Scientist: The starting design is a 90-residue minibinder against a GGDEF domain-containing protein from Prosthecochloris.

Target: MNHNDNKNEQLPQTFIRQCSCGYYHLHYRYIMLTIPMHTLFGIMDECYTWEKMRSHESGMHCRNPFRLVVGVASLAILPEDFEEFNEAVQQAAYKALNIMQLIQQTGSQQ

Starting design: SEEEIEERERKMTKYKIIPILAREYVLVEELPEEEREKAREILTPKQVLSILRKVKEAKTAEEAKAVLAELMEYVSKMAPELRAEILAGA

This is the structural model for those sequences.
Amino acid sequence: MNHNDNKNEQLPQTFIRQCSCGYYHLHYRYIMLTIPMHTLFGIMDECYTWEKMRSHESGMHCRNPFRLVVGVASLAILPEDFEEFNEAVQQAAYKALNIMQLIQQTGSQQ
Amino acid sequence: SEEEIEERERKMTKYKIIPILAREYVLVEELPEEEREKAREILTPKQVLSILRKVKEAKTAEEAKAVLAELMEYVSKMAPELRAEILAGA
């Protein structure tokens, strides 16, 4: 079947892929950042803190962008993008932890 | 709705588990070899992999909370200064 990728109107605003070099490519809208694993985990912590903070706002939704600094770049994640952004970060961190634990488990046998 | 509250509670619990594991990993990797080995005996790679699988498979807030409780039991056995750093963002 022809895979037309008509998803250009439905492209995810955020996705993260691991490069063969062990770094991560974080895509948000028109920006791509190359980050190491510890930065990915730091972004995840920022996401958790932001979500925890805005969930305590009774009767009010936070309308401010989620702001984070990554190296020399400053990103403003729009409120409508945050849930997808956080999910992508969580999924990438989950996969990174699995890989590192599998390496440690097998590496101890050498 | 109550369904939305339950699902949000489940997600927030799961989102707490992954950062704790990530912080533990980073902090343990920076320890001297002897202390690193002790920490890995308390929470082994096999146990971390088991927790990761359980958190992915959790379908209710109660299941996610049970996984978090299991993780916190391991963390409670760790050296006090390491435990404090792991939980500093929680």

How does it sit?

Colleague: Two binder helices supply most of the interface. Helix 1 runs across target Met37, Phe41, Met44 and Tyr48, while helix 3 follows the target helix from Tyr94 to Gln105. Every structure and outcome here reflects a prediction model's view, not a laboratory measurement.

Scientist: Binder Ala22 sits against target Phe41 and Leu97. What does A22Q do?

Colleague: Predicted affinity decreases sharply. The mutant cannot be placed reliably, so its contacts are unknown. A longer, polar side chain probably fits poorly between those hydrophobic residues.

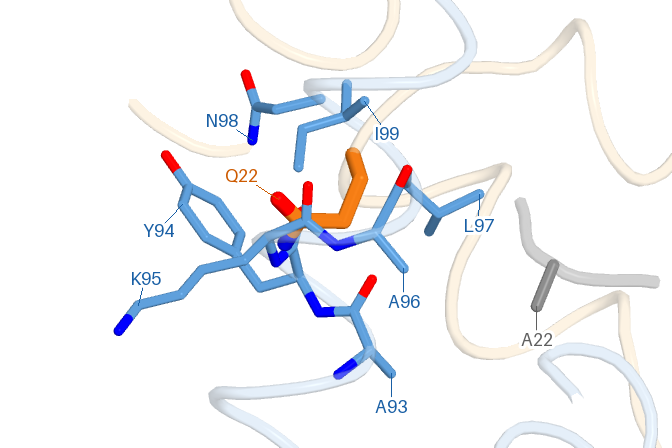
A22Q laid onto the starting pose near target Tyr94 and Leu97, with the old side chain gray, the new one orange and target residues blue. Here and below, any dashes link polar atoms that lie close in one sampled model; only those that persist from model to model count as bonds in the text.

Scientist: And A22I+Y25N, which also replaces binder Tyr25, the neighbor of target Met37 and Met100?

Colleague: The modelled interface deteriorates badly. Binder Ile22 keeps alanine's partners and adds target Met44. Binder Asn25 trades its methionine contacts for hydrogen bonds to target Gln101 and Gln104, and binder Val26 leaves target Phe41. Either crowding or lost hydrophobic cover could be responsible.

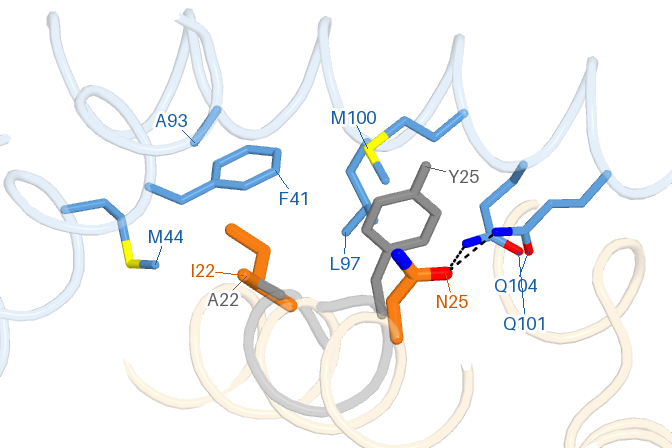
A22I+Y25N with target Phe41, Met44, Leu97, Gln101 and Gln104.

Scientist: Binder Arg23 forms a salt bridge with target Asp45, and binder Lys46 grazes target Gln105. What about R23K+K46H?

Colleague: That pair is expected to reduce affinity. Binder Lys23 hardly reaches Asp45, binder His46 hydrogen-bonds to Gln105, and packing shifts along helix 1. The contacts don't reveal which change is costly.

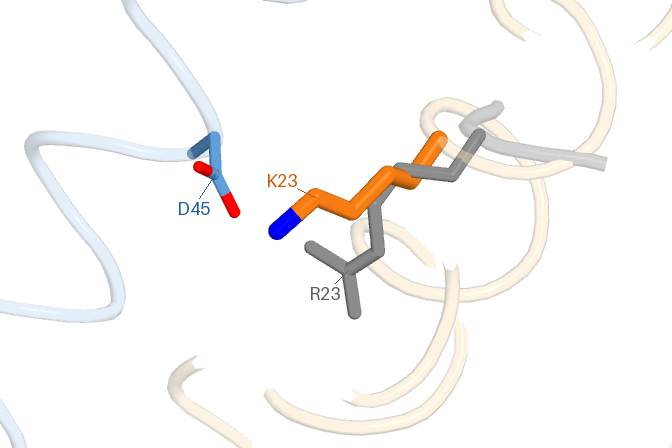
R23K beside target Asp45.

Scientist: Suppose Y25I alone replaces the ring lying against target Met37 and Met100.

Colleague: The modelled interaction gets weaker. Isoleucine touches target Met100 and Gln101 but misses Met37, suggesting that this position needs an aromatic ring's reach as well as hydrophobicity.

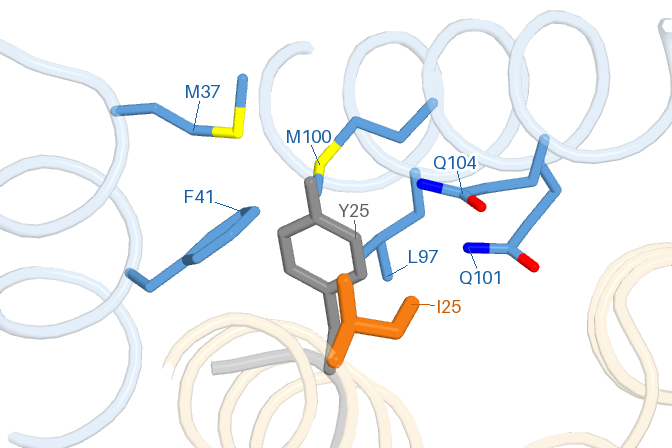
Y25I among target Met37, Met100 and Gln101.

Scientist: K46R+L49F alters the lysine near target Gln105 and the leucine resting against target Asn98, Gln101 and Leu102. How does it fare?

Colleague: There is a large decrease in predicted affinity, and no trustworthy pose. Phenylalanine may be too bulky where the helices meet, though its effect can't be separated from arginine's.

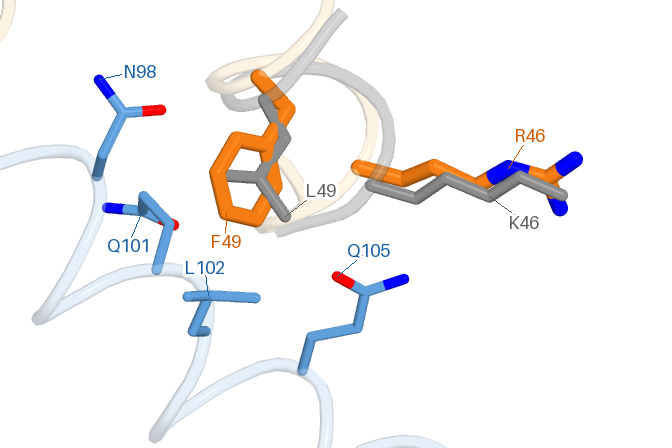
K46R+L49F with target Asn98, Gln101, Leu102 and Gln105.

Scientist: Binder Pro19 touches target Met44, and binder Tyr25 still meets target Met37 and Met100. What happens with P19W+Y25F?

Colleague: The modelled interface improves, and this mutant replaces the starting design as the incumbent, the base for further changes. Binder Trp19 lies against target Asp45 and Tyr48 and hydrogen-bonds to Asp45, while binder Phe25 keeps both methionines and adds target Phe41. Tryptophan offers a broad face and an NH donor, removing proline may steady the helix, and phenylalanine suits a nonpolar patch. Any of these could contribute.

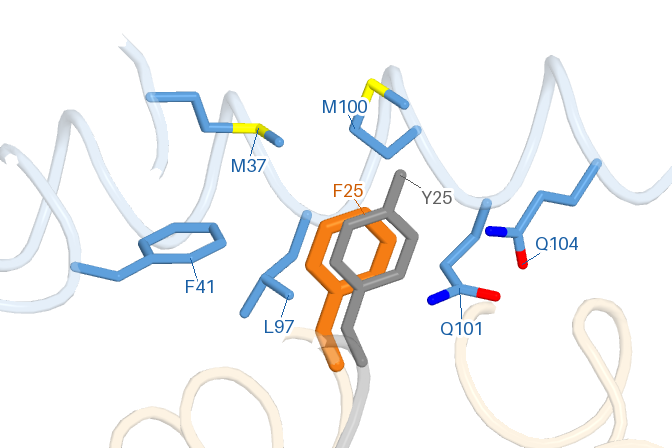
Y25F among target Met37, Phe41 and Met100.

Scientist: Binder Leu52 contacts target Tyr94, Leu97 and Asn98, with a backbone hydrogen bond to Tyr94. What follows from L52V?

Colleague: The modelled interaction gets much weaker. Valine retains only the packing against Tyr94. It is probably too short to fill the space, and its branching near the backbone suits a helix less well.

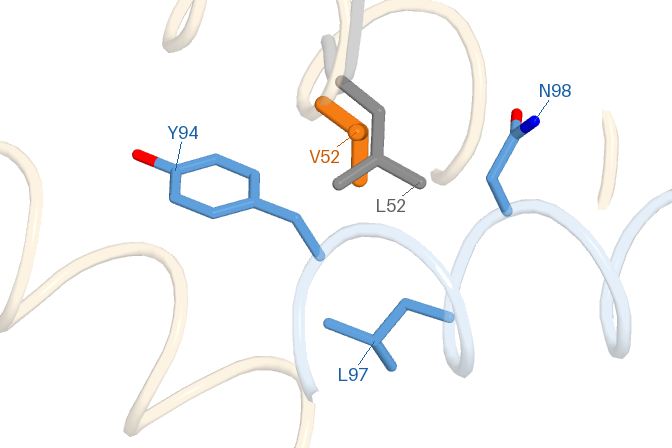
L52V beside target Tyr94, Leu97 and Asn98.

Scientist: How about R23Q, at the arginine paired with target Asp45?

Colleague: Predicted affinity is essentially unchanged, so the incumbent stays. Glutamine makes no lasting target contact, while binder Trp19 picks up target Met44. The salt bridge seems dispensable, at least with Trp19 also engaging Asp45.

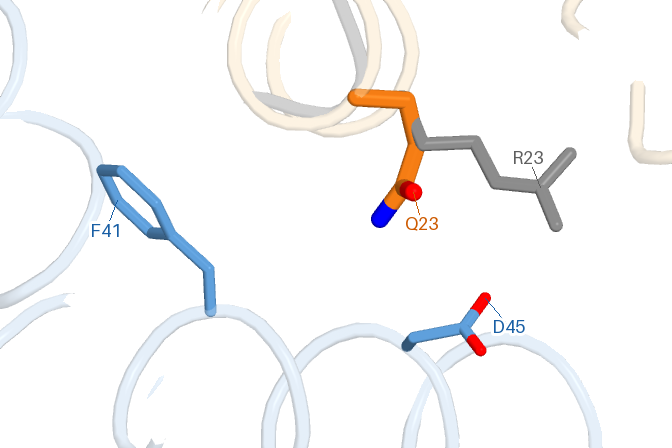
R23Q near target Phe41 and Asp45.

Scientist: F25W enlarges the ring facing target Met37, Phe41 and Met100. What is the effect?

Colleague: The modelled interaction holds about steady, and phenylalanine is retained. Tryptophan meets the same partners, so the extra bulk appears tolerated but unrewarded.

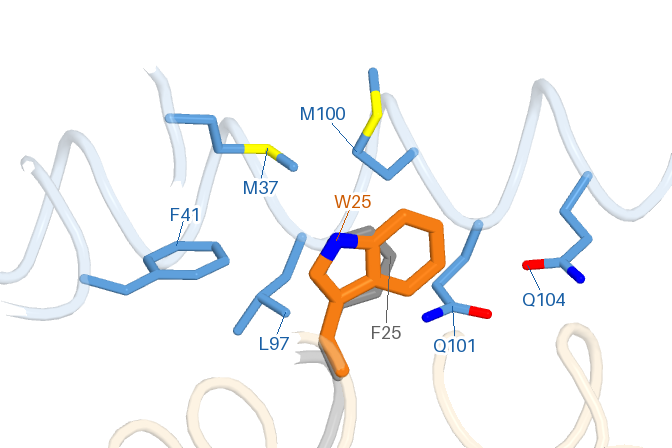
F25W among target Met37, Phe41 and Met100.

Scientist: And F25Y+L49R, changing that ring along with the leucine against target Asn98, Gln101 and Leu102?

Colleague: Predicted affinity decreases. Binder Tyr25 preserves the ring's contacts, but binder Arg49 loses Asn98. A charge may be unwelcome in leucine's place, although the restored hydroxyl could also cost something.

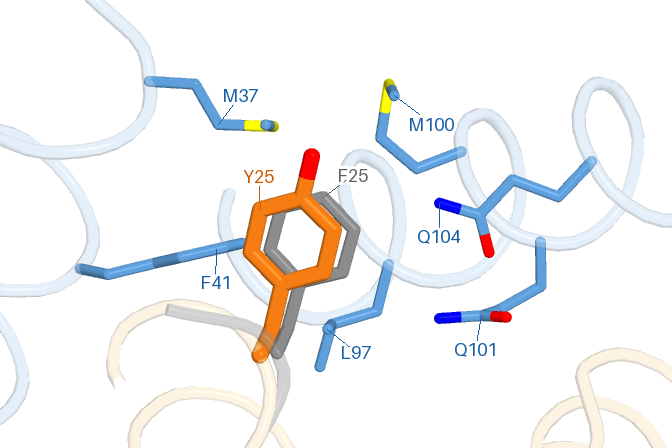
F25Y with target Met37, Phe41 and Met100.

Scientist: Binder Pro45 nestles against target Gln101, Gln104 and Gln105. What does P45L do?

Colleague: It is expected to reduce affinity greatly. Leucine holds on to Gln101 alone. Proline's compact, rigid ring probably seats this end of helix 3 in a way a longer side chain cannot.

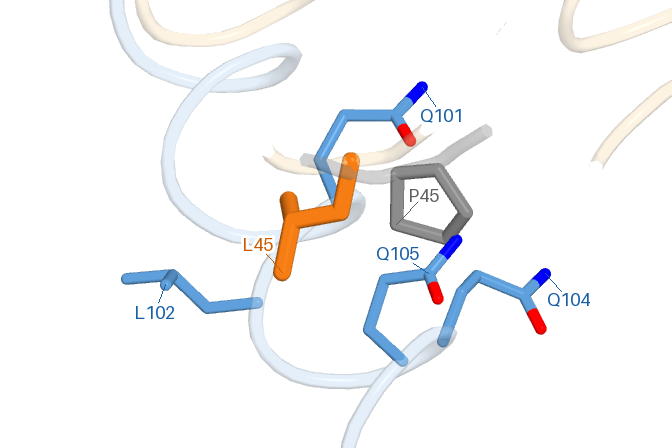
P45L beside target Gln101, Gln104 and Gln105.

Scientist: In the incumbent, binder Tyr15 touches target Met44, Tyr48, Asn86 and Gln90, and hydrogen-bonds to Asn86. What about Y15F?

Colleague: Predicted affinity increases, making this the incumbent, with P19W+Y25F carried along. Phenylalanine gives up the hydrogen bond but keeps those neighbors and adds target Cys47. Without a hydroxyl to accommodate, the ring may settle better into the pocket's nonpolar part.

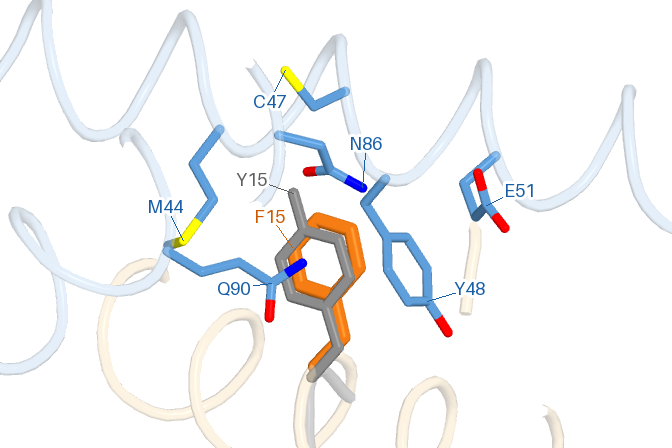
Y15F among target Met44, Cys47, Tyr48, Asn86 and Gln90.

Scientist: Binder Met12 lies along target Tyr48, Glu51 and Lys52. How does M12F+P45S fare, which also swaps the proline beside the target glutamines?

Colleague: The modelled interface deteriorates severely. Binder Phe12 keeps methionine's partners, but binder Ser45 only brushes target Gln101, and binder Val48 and Leu49 lose contacts too. That hints at a loosened helix 3, without clearing M12F.

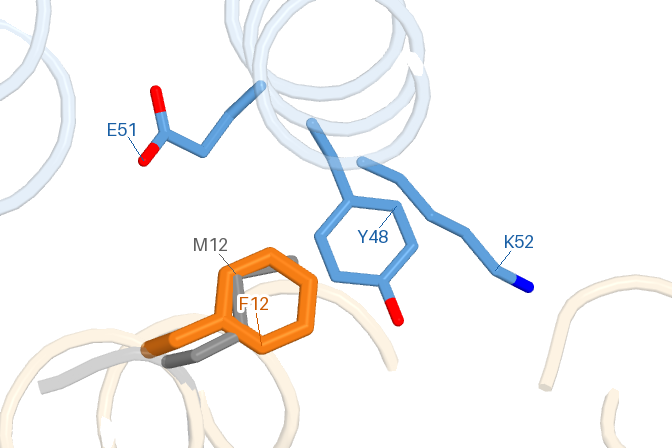
M12F beside target Tyr48, Glu51 and Lys52.

Scientist: What if that methionine, with the same neighbors, is changed alone, as M12L?

Colleague: Little difference in affinity is expected, and the incumbent stands. Leucine keeps only target Glu51, so methionine's other contacts probably contribute little.

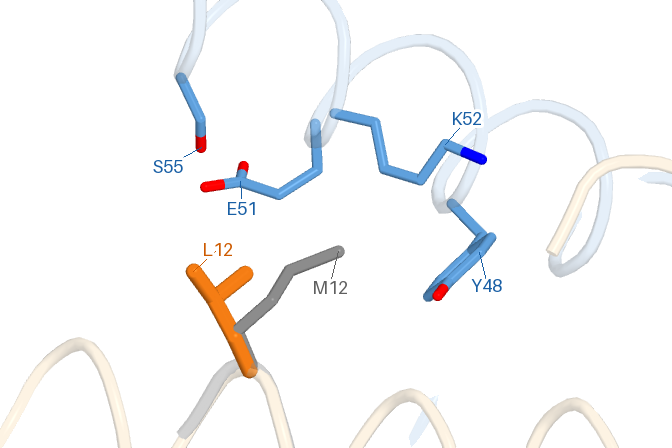
M12L near target Tyr48, Glu51 and Lys52.

Scientist: F15N+P45R changes the ring in the pocket around target Cys47 and the proline against target Gln101, Gln104 and Gln105. What results?

Colleague: A far weaker modelled interaction. Binder Asn15 retains only target Gln90, binder Arg45 misses Gln104, and binder Leu49 leaves target Leu102. Both helices lose packing, so both changes may matter.

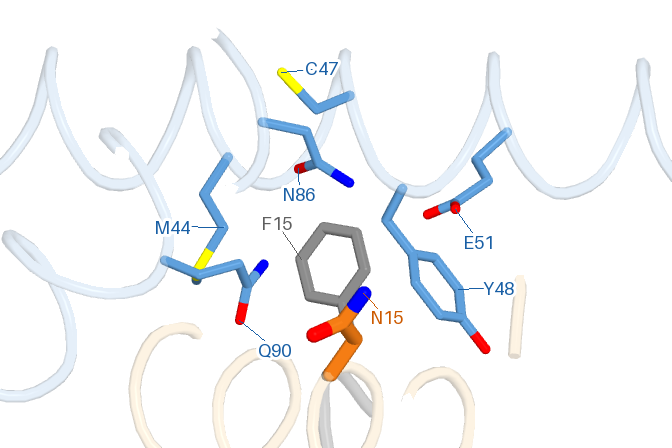
F15N among target Met44, Cys47, Tyr48 and Gln90.

Scientist: Binder Lys11 skims target Glu83 and Glu87, as binder Lys46 does target Gln105. What about K11F+K46A?

Colleague: Together they are expected to reduce affinity. Binder Phe11 makes only glancing contact with target Asn86 and Gln90, and binder Ala46 with Gln105, while binder Arg8 gains a salt bridge to target Glu51. Losing a positive charge near the glutamates might hurt, but the contacts offer no clear explanation.

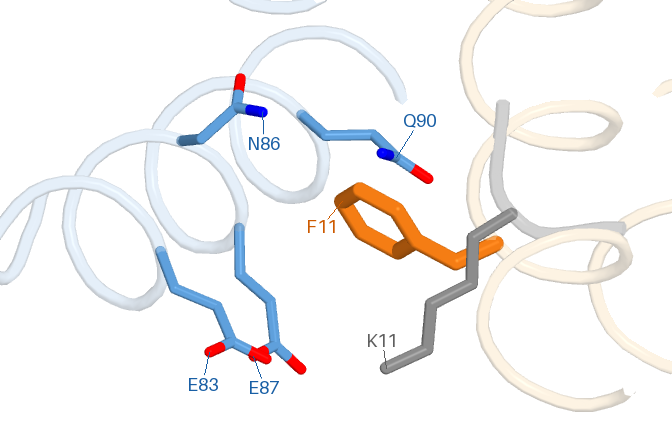
K11F near target Glu83, Asn86, Glu87 and Gln90.

Scientist: And F15S, at the ring touching target Met44, Cys47, Tyr48, Asn86 and Gln90?

Colleague: The modelled interface deteriorates. Serine just grazes Tyr48 and Gln90, presumably leaving empty the space the ring fills.

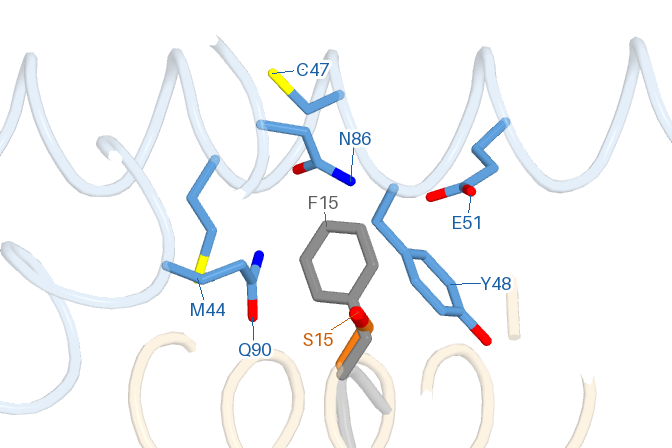
F15S among target Met44, Cys47, Tyr48, Asn86 and Gln90.

Scientist: Binder Arg40, in helix 2, leans on target Gln104. What does R40H do?

Colleague: Predicted affinity stays about level, and arginine is kept. Histidine scarcely reaches Gln104, suggesting that this contact is peripheral.

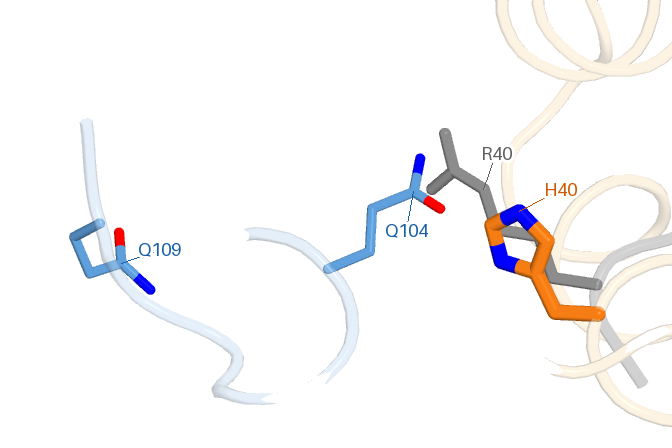
R40H near target Gln104 and Gln109.

Scientist: Which design comes out best overall?

Colleague: The one carrying Y15F+P19W+Y25F. Its interface is confidently modelled, and its predicted affinity is far above the starting design's.

Final design: SEEEIEERERKMTKFKIIWILAREFVLVEELPEEEREKAREILTPKQVLSILRKVKEAKTAEEAKAVLAELMEYVSKMAPELRAEILAGA

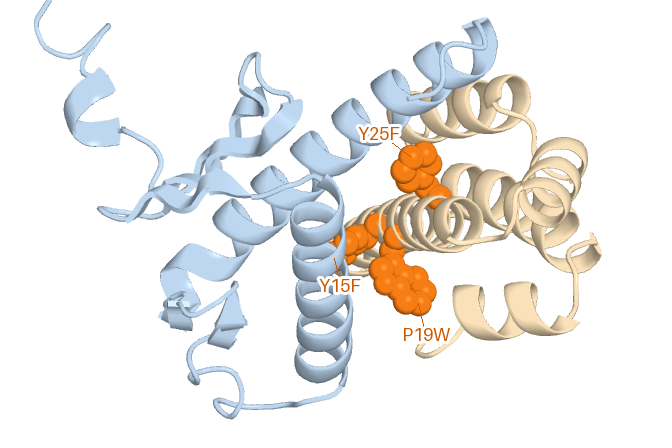
The final complex, with the target pale blue, the binder pale orange and the side chains changed by Y15F+P19W+Y25F as orange spheres.

Scientist: So what does this target want from a binder?

Colleague: The predictions favor aromatic side chains along binder helix 1: phenylalanine at 15 for the pocket of target Met44, Cys47 and Tyr48, tryptophan at 19 beside target Asp45 and Tyr48, and phenylalanine or tryptophan at 25 over target Met37 and Met100. The gain from positions 19 and 25 is seen only jointly. On helix 3, they favor keeping binder Pro45 against the target glutamines and binder Leu52 against target Tyr94, Leu97 and Asn98. Binder Leu49 also looks worth keeping, though that evidence comes from paired changes.

Binder positions 12, 23 and 40 each tolerate a substitution. The predictions argue against enlarging binder Ala22, shortening binder Leu52, or trading the rings at 15 and 25 for smaller side chains. At this site, close packing appears to count for more than any one hydrogen bond or salt bridge.